Student: What surface does this minibinder cover on its target, a CBS domain-containing protein from Candidatus Competibacteraceae?

The target sequence is: MTAKTLMNPNPMTLSPSDTVAIAADRILQHHLRHLPVVDAQGHYLGTFSVYSLLKLTLPKAVLDKHGLDNVSFVTEHVAHLAQRFGGRRDEPVTNWLNIHEVAHPETPAMEIMLLMLHGRTTSVPVVNKENGRLEGIVSFWDVLEKVRGENA

The starting binder is: MTEEEAIEEIKRYLEQAKNTDDEEERDKLMTKTLVLLARYGGDGNEEFWDLLDENWDLISEIFGGIMNGGQ

Structure prediction before any mutation:
Amino acid sequence: MTAKTLMNPNPMTLSPSDTVAIAADRILQHHLRHLPVVDAQGHYLGTFSVYSLLKLTLPKAVLDKHGLDNVSFVTEHVAHLAQRFGGRRDEPVTNWLNIHEVAHPETPAMEIMLLMLHGRTTSVPVVNKENGRLEGIVSFWDVLEKVRGENA
Amino acid sequence: MTEEEAIEEIKRYLEQAKNTDDEEERDKLMTKTLVLLARYGGDGNEEFWDLLDENWDLISEIFGGIMNGGQ
């Protein structure tokens, strides 16, 4: 049982030319945690997530765990966040990618589980080892369902 | 602040935001919620994802407003 047999081979993705606004709309419309970004040749470039949105919307001073230790002193209003988002909405998603550990199609299920635990993630991109193309995504739930279905 | 303490504060802010008619109070509570999510949240902590999922209507409304108000 490997990533190839476990993965969703048709995830929703973004292109590098997609804007922050497009990515935000898709995440909200589809209730997504994150979206892989792939280029025109299918190469995996990274992942844009709900946390990407949070970080681009908030001032750096409030993102630092040690900058403002007590959130009671946060004076930002939603209107200020809207203004910050508005200044960045047309930026490409590639400015805000997260790069996480990946699996390959041949990666065994146990190693995928270890990647999730070690990388502190519940979703792992499956990338072709030789050309870097995104082939799918494995979620923790995909692994559980396939294991249960094989044993049933 | 620990991740566990942040989760409890987020729960408290979200409950207060749902129960207030004061738009300015709600905005402040939601901003504090977003700050804690950004500081302490991450892909690997399912409790933060559960909070986002359980409160998605409110979270998506706030982000929808942010996206539309930034013109």

Tutor: It covers a largely hydrophobic stretch of helices and the adjoining loops, mostly with its own second and third helices. Every structure and binding change here is computed from a model, and none is measured.

Student: I'll compare each binder mutant with the incumbent, the best design so far. Binder D53 hydrogen-bonds to target H31 and forms a salt bridge with target R33. What is the expected affinity change for D53A?

Tutor: None to speak of. Alanine makes no lasting target contact. The aspartate's interactions may only just repay the cost of shedding water.

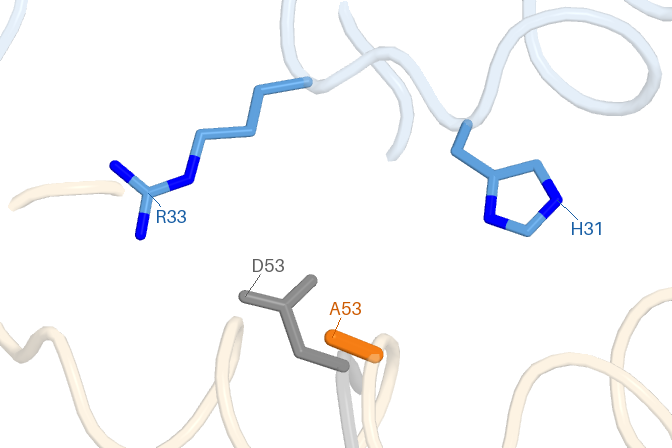
D53A beside target H31 and R33, with the old side chain gray, the new one orange and target residues blue. Only one of the repeated predictions is pictured each time, with dashes for its possible hydrogen bonds; a bond that most other predictions lack is treated as absent in the text.

Student: Binder N45, in a loop, grazes target R120. Were the binder to carry N45D, how would it fare?

Tutor: Likely on par with the incumbent. Aspartate also only grazes R120, so the opposite charges apparently never pair up closely.

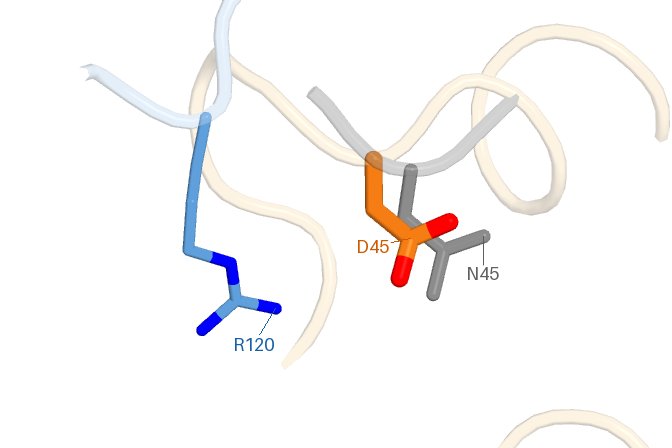
N45D with target R120.

Student: F48, in the binder's third helix, lightly touches target Y51. True or false: F48R would favor binding.

Tutor: False; it is predicted to disfavor binding. The arginine sits near target R120, suggesting charge repulsion, and the salt bridge from binder E46 to target R33 disappears.

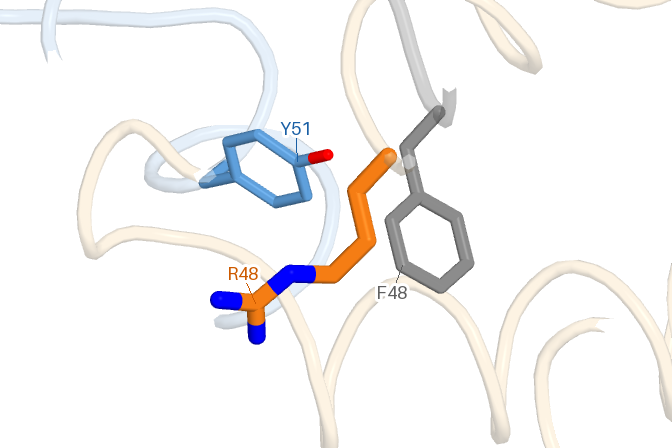
F48R with target Y51.

Student: Besides that bridge to target R33, binder E46 rests against target T122. Would E46Q make the binder better?

Tutor: Probably not; it looks worse. Glutamine merely brushes target R33, T122 and W141. It is similar in size to glutamate but neutral, so the missing charge is the likely cause.

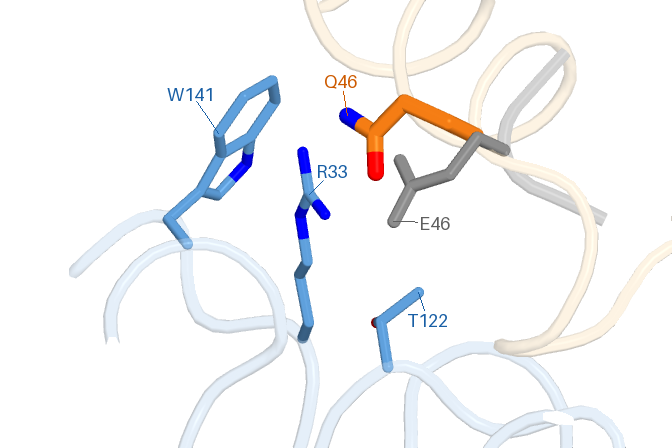
E46Q with target R33, T122 and W141.

Student: L37, in the binder's second helix, has marginal contact with target Y51 and L54. Would you expect L37A to loosen the hold?

Tutor: Yes, the predicted hold loosens. Alanine still grazes L54, but binder Y13, R39 and Y40 lose contacts with target V71, L68 and K65, respectively. Leucine may help position the binder against that target loop.

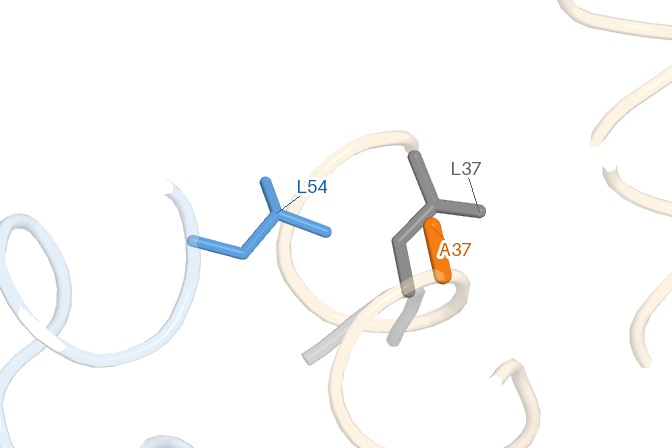
L37A with target L54.

Student: Its neighbor L36 leans on target V71. What affinity change is expected for L36K?

Tutor: Essentially none. Lysine finds no steady partner, and binder K32 shifts from target V71 and S72 to V74. This edge seems able to rearrange at little cost.

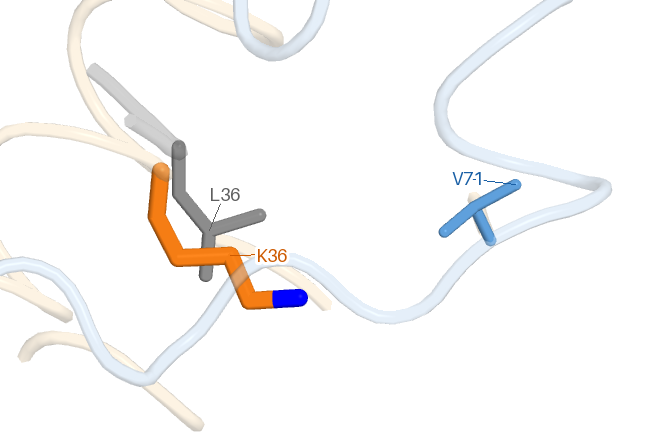
L36K with target V71.

Student: G70, in the binder's tail, skims target A82, Q83 and G86. How would a binder carrying G70I fare?

Tutor: Likely level with the incumbent, which is still the starting design. Isoleucine settles nowhere on the target, perhaps because the tail is too mobile to bury it.

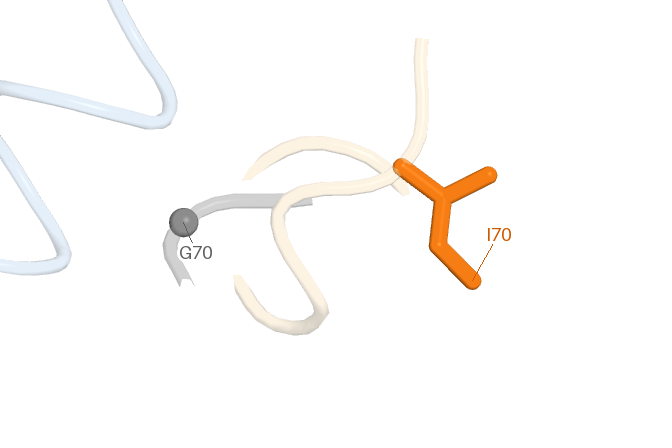
G70I, with the old binder laid onto the new pose and no target residue close enough to draw.

Student: F63, in the binder's third helix, nestles against target L28, L53 and L54. True or false: F63Y would favor binding.

Tutor: True, by prediction, and this mutant becomes the incumbent. Tyrosine keeps those leucine contacts, reaches target T57, and hydrogen-bonds to both T57 and the backbone of L53. Its hydroxyl probably satisfies polar groups at the edge of the hydrophobic patch while the ring stays buried.

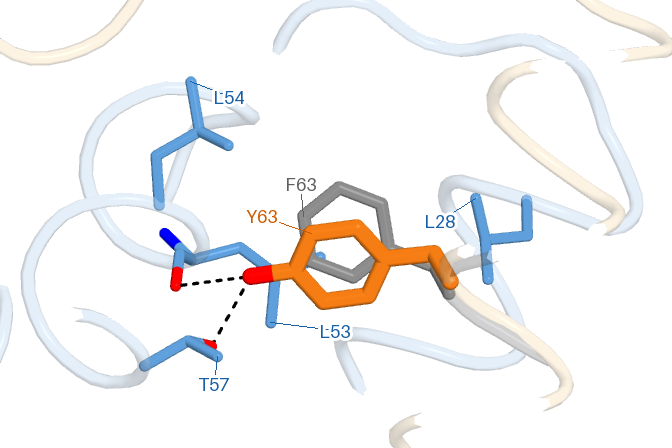
F63Y with target L28, L53, L54 and T57.

Student: With that tyrosine lying against the target's leucines and bonding to L53 and T57, would Y63R make the binder better?

Tutor: Probably not; it looks far worse. The mutant cannot be placed reliably on the target, so its contacts are unknown. Presumably a flexible, charged side chain is a poor substitute for a ring among leucines.

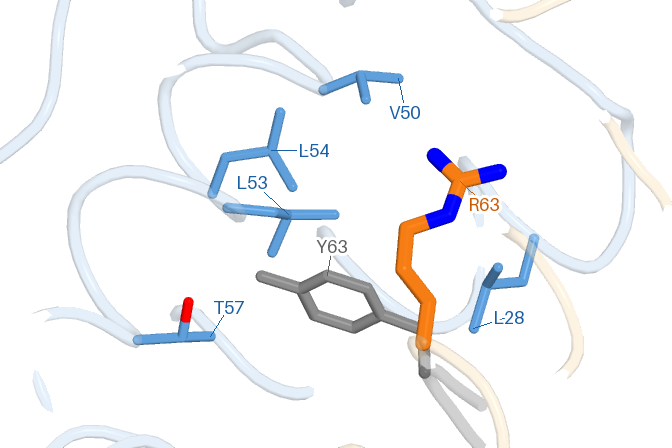
Y63R with target L28, V50, L53, L54 and T57.

Student: Next door, binder G64 just reaches target L28. Would you expect G64R to loosen the hold?

Tutor: No, the modelled hold tightens, and G64R joins F63Y in the incumbent. Arginine lies along L28 and forms a salt bridge with target D25. Its long stem and charged tip seem well matched to a leucine beside an acid.

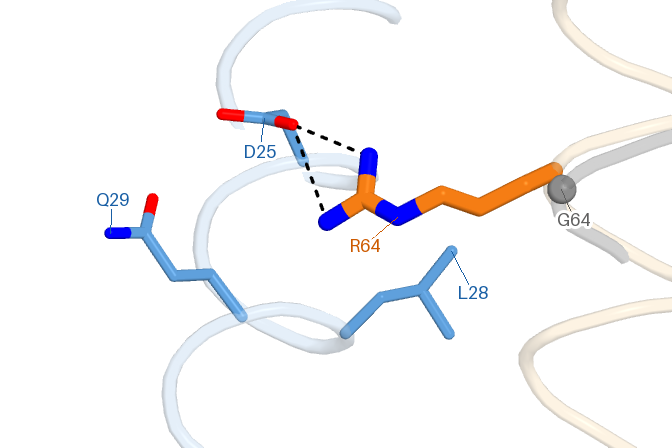
G64R with target D25, L28 and Q29.

Student: W56, in the same binder helix, sits against target I27, L28 and H31 and hydrogen-bonds to the L28 backbone. What is the expected affinity change for W56Q?

Tutor: A large decrease. Glutamine touches and hydrogen-bonds to H31 but gives up I27 and L28. A polar contact apparently cannot replace the broad surface that tryptophan buries.

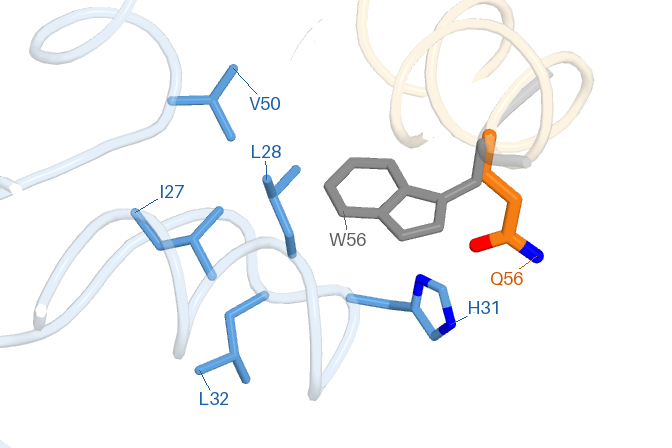
W56Q with target I27, L28, H31, L32 and V50.

Student: In the binder's loop, the backbone of G42 hydrogen-bonds to target Y51. Were the binder to carry G42L, how would it fare?

Tutor: Likely worse than the incumbent. Leucine meets target Y51 and K55, but binder D43 loses its contact with target T121 and its backbone bonds to T122. Glycine may permit a loop shape that leucine disturbs.

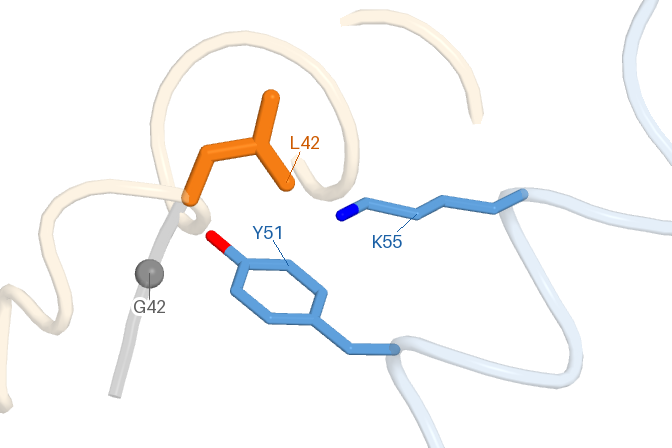
G42L with target Y51 and K55, the old binder laid onto the new pose.

Student: E47, in the binder's third helix, has no stable target contact. True or false: E47A would favor binding.

Tutor: False; predicted binding is unaffected. Alanine has no partner either. Contacts shift elsewhere, but this side chain appears to lie outside the interface.

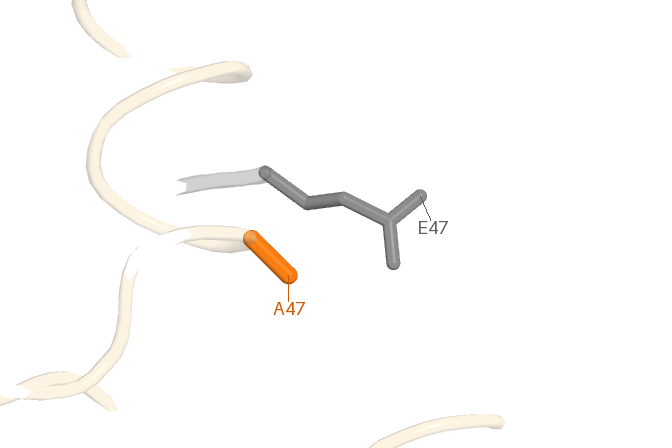
E47A, with no target residue close enough to draw.

Student: Binder loop residue G44 forms a backbone-to-backbone hydrogen bond with target R120. Would G44D make the binder better?

Tutor: Probably not; it looks unchanged. Aspartate rests against R120, and binder D50 gains a salt bridge to target R33, while the loop loses backbone bonds to target Y51 and T122. The gains and losses may cancel.

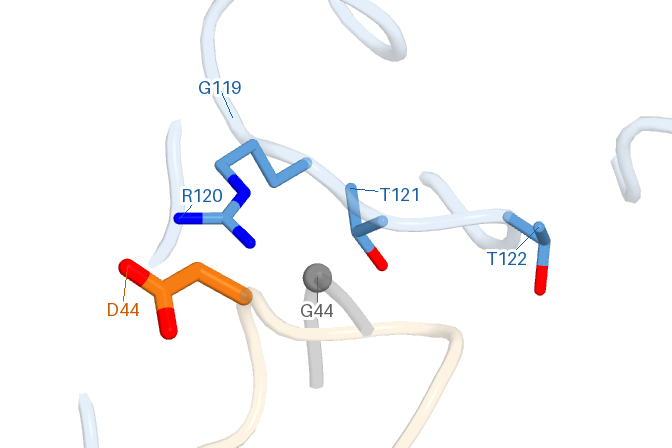
G44D with target G119, R120, T121 and T122.

Student: Back to binder W56, against target I27, L28 and H31. Would you expect W56L to loosen the hold?

Tutor: Yes, it is predicted to loosen greatly. Leucine retains only H31, and the bond to the L28 backbone is gone. Taken with W56Q, this suggests that the site needs tryptophan's size and perhaps its ring NH, beyond simple hydrophobicity.

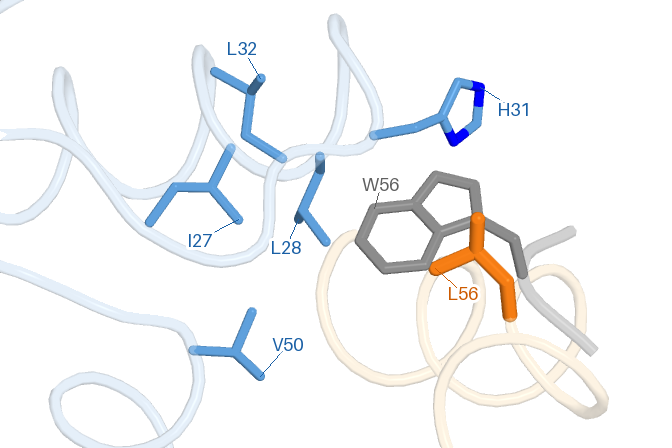
W56L with target I27, L28, H31, L32 and V50.

Student: Binder D53 still engages target H31 and R33. What affinity change is expected for D53E?

Tutor: None of note. Glutamate only brushes H31, while binder D43 picks up a salt bridge to R33. As with alanine, the aspartate's contacts look dispensable.

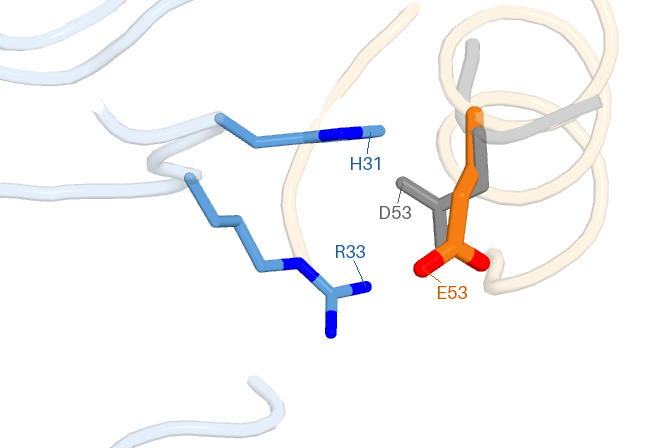
D53E with target H31 and R33.

Student: A38, in the binder's second helix, is tucked against target L54. How would a binder carrying A38Y fare?

Tutor: Likely worse than the incumbent. Tyrosine reaches target L54, K55 and L63, but binder R39 loses target V62 and L63. The bulky ring may crowd out its neighbor.

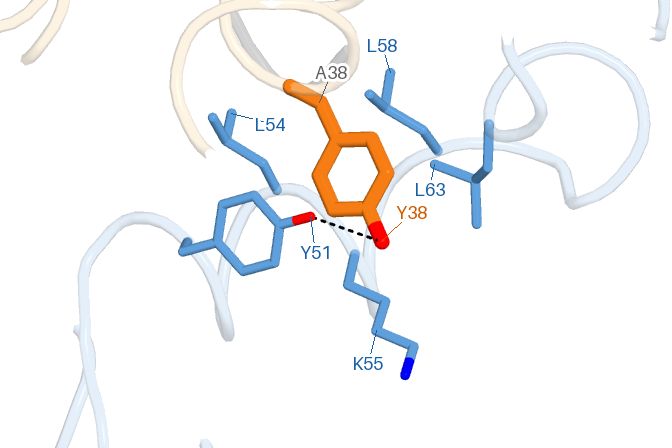
A38Y with target Y51, L54, K55, L58 and L63.

Student: G65, in the binder's third helix, faintly contacts target A82. True or false: G65K would favor binding.

Tutor: True, according to the prediction, so the mutation is kept. Lysine only skims target V78, and direct contact does not explain the gain. Replacing glycine may steady the helix. Contacts also shift elsewhere, with binder T31 gaining target V78 and L81.

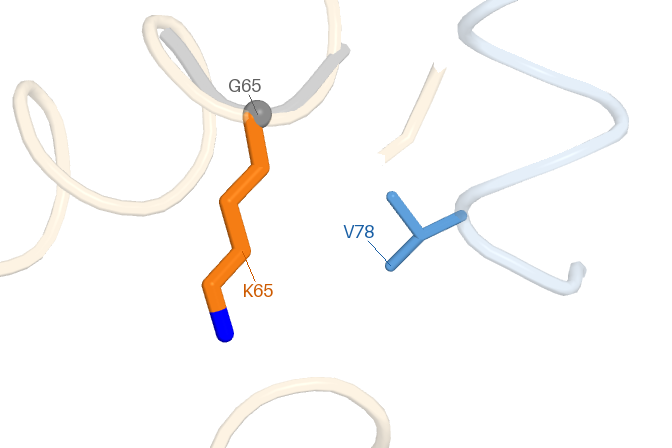
G65K with target V78.

Student: Which design comes out best overall?

Tutor: F63Y/G64R/G65K, which has a confidently modelled interface and is predicted to bind far better than the start.

Its sequence is: MTEEEAIEEIKRYLEQAKNTDDEEERDKLMTKTLVLLARYGGDGNEEFWDLLDENWDLISEIYRKIMNGGQ

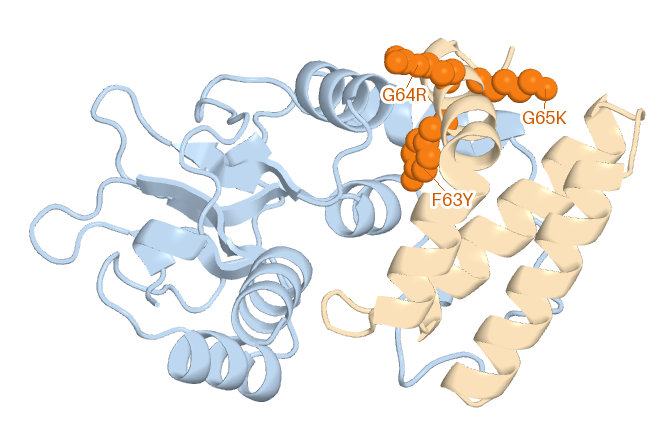
The whole final complex, target pale blue and binder pale orange, with the side chains of F63Y/G64R/G65K as orange spheres.

Student: So what does this target want from a binder?

Tutor: The predictions favor aromatic anchors on the binder's third helix that can also form hydrogen bonds: tryptophan at 56 against target I27, L28 and H31, and tyrosine at 63 among the target's leucines and T57. Around them, they favor complementary charges, with binder R64 facing target D25 and binder E46 facing target R33. They also prefer lysine to glycine at binder position 65, and leucine to alanine at 37, possibly as structural support. Binder positions 36, 44, 45, 47, 53 and 70 tolerate the mutations discussed.

They disfavor replacing W56 with a smaller side chain, putting arginine at 63 or at 48 near target R120, and neutralizing binder E46. They also favor keeping binder positions 38 and 42 small, since added bulk there makes new contacts but appears to cost the neighbors theirs.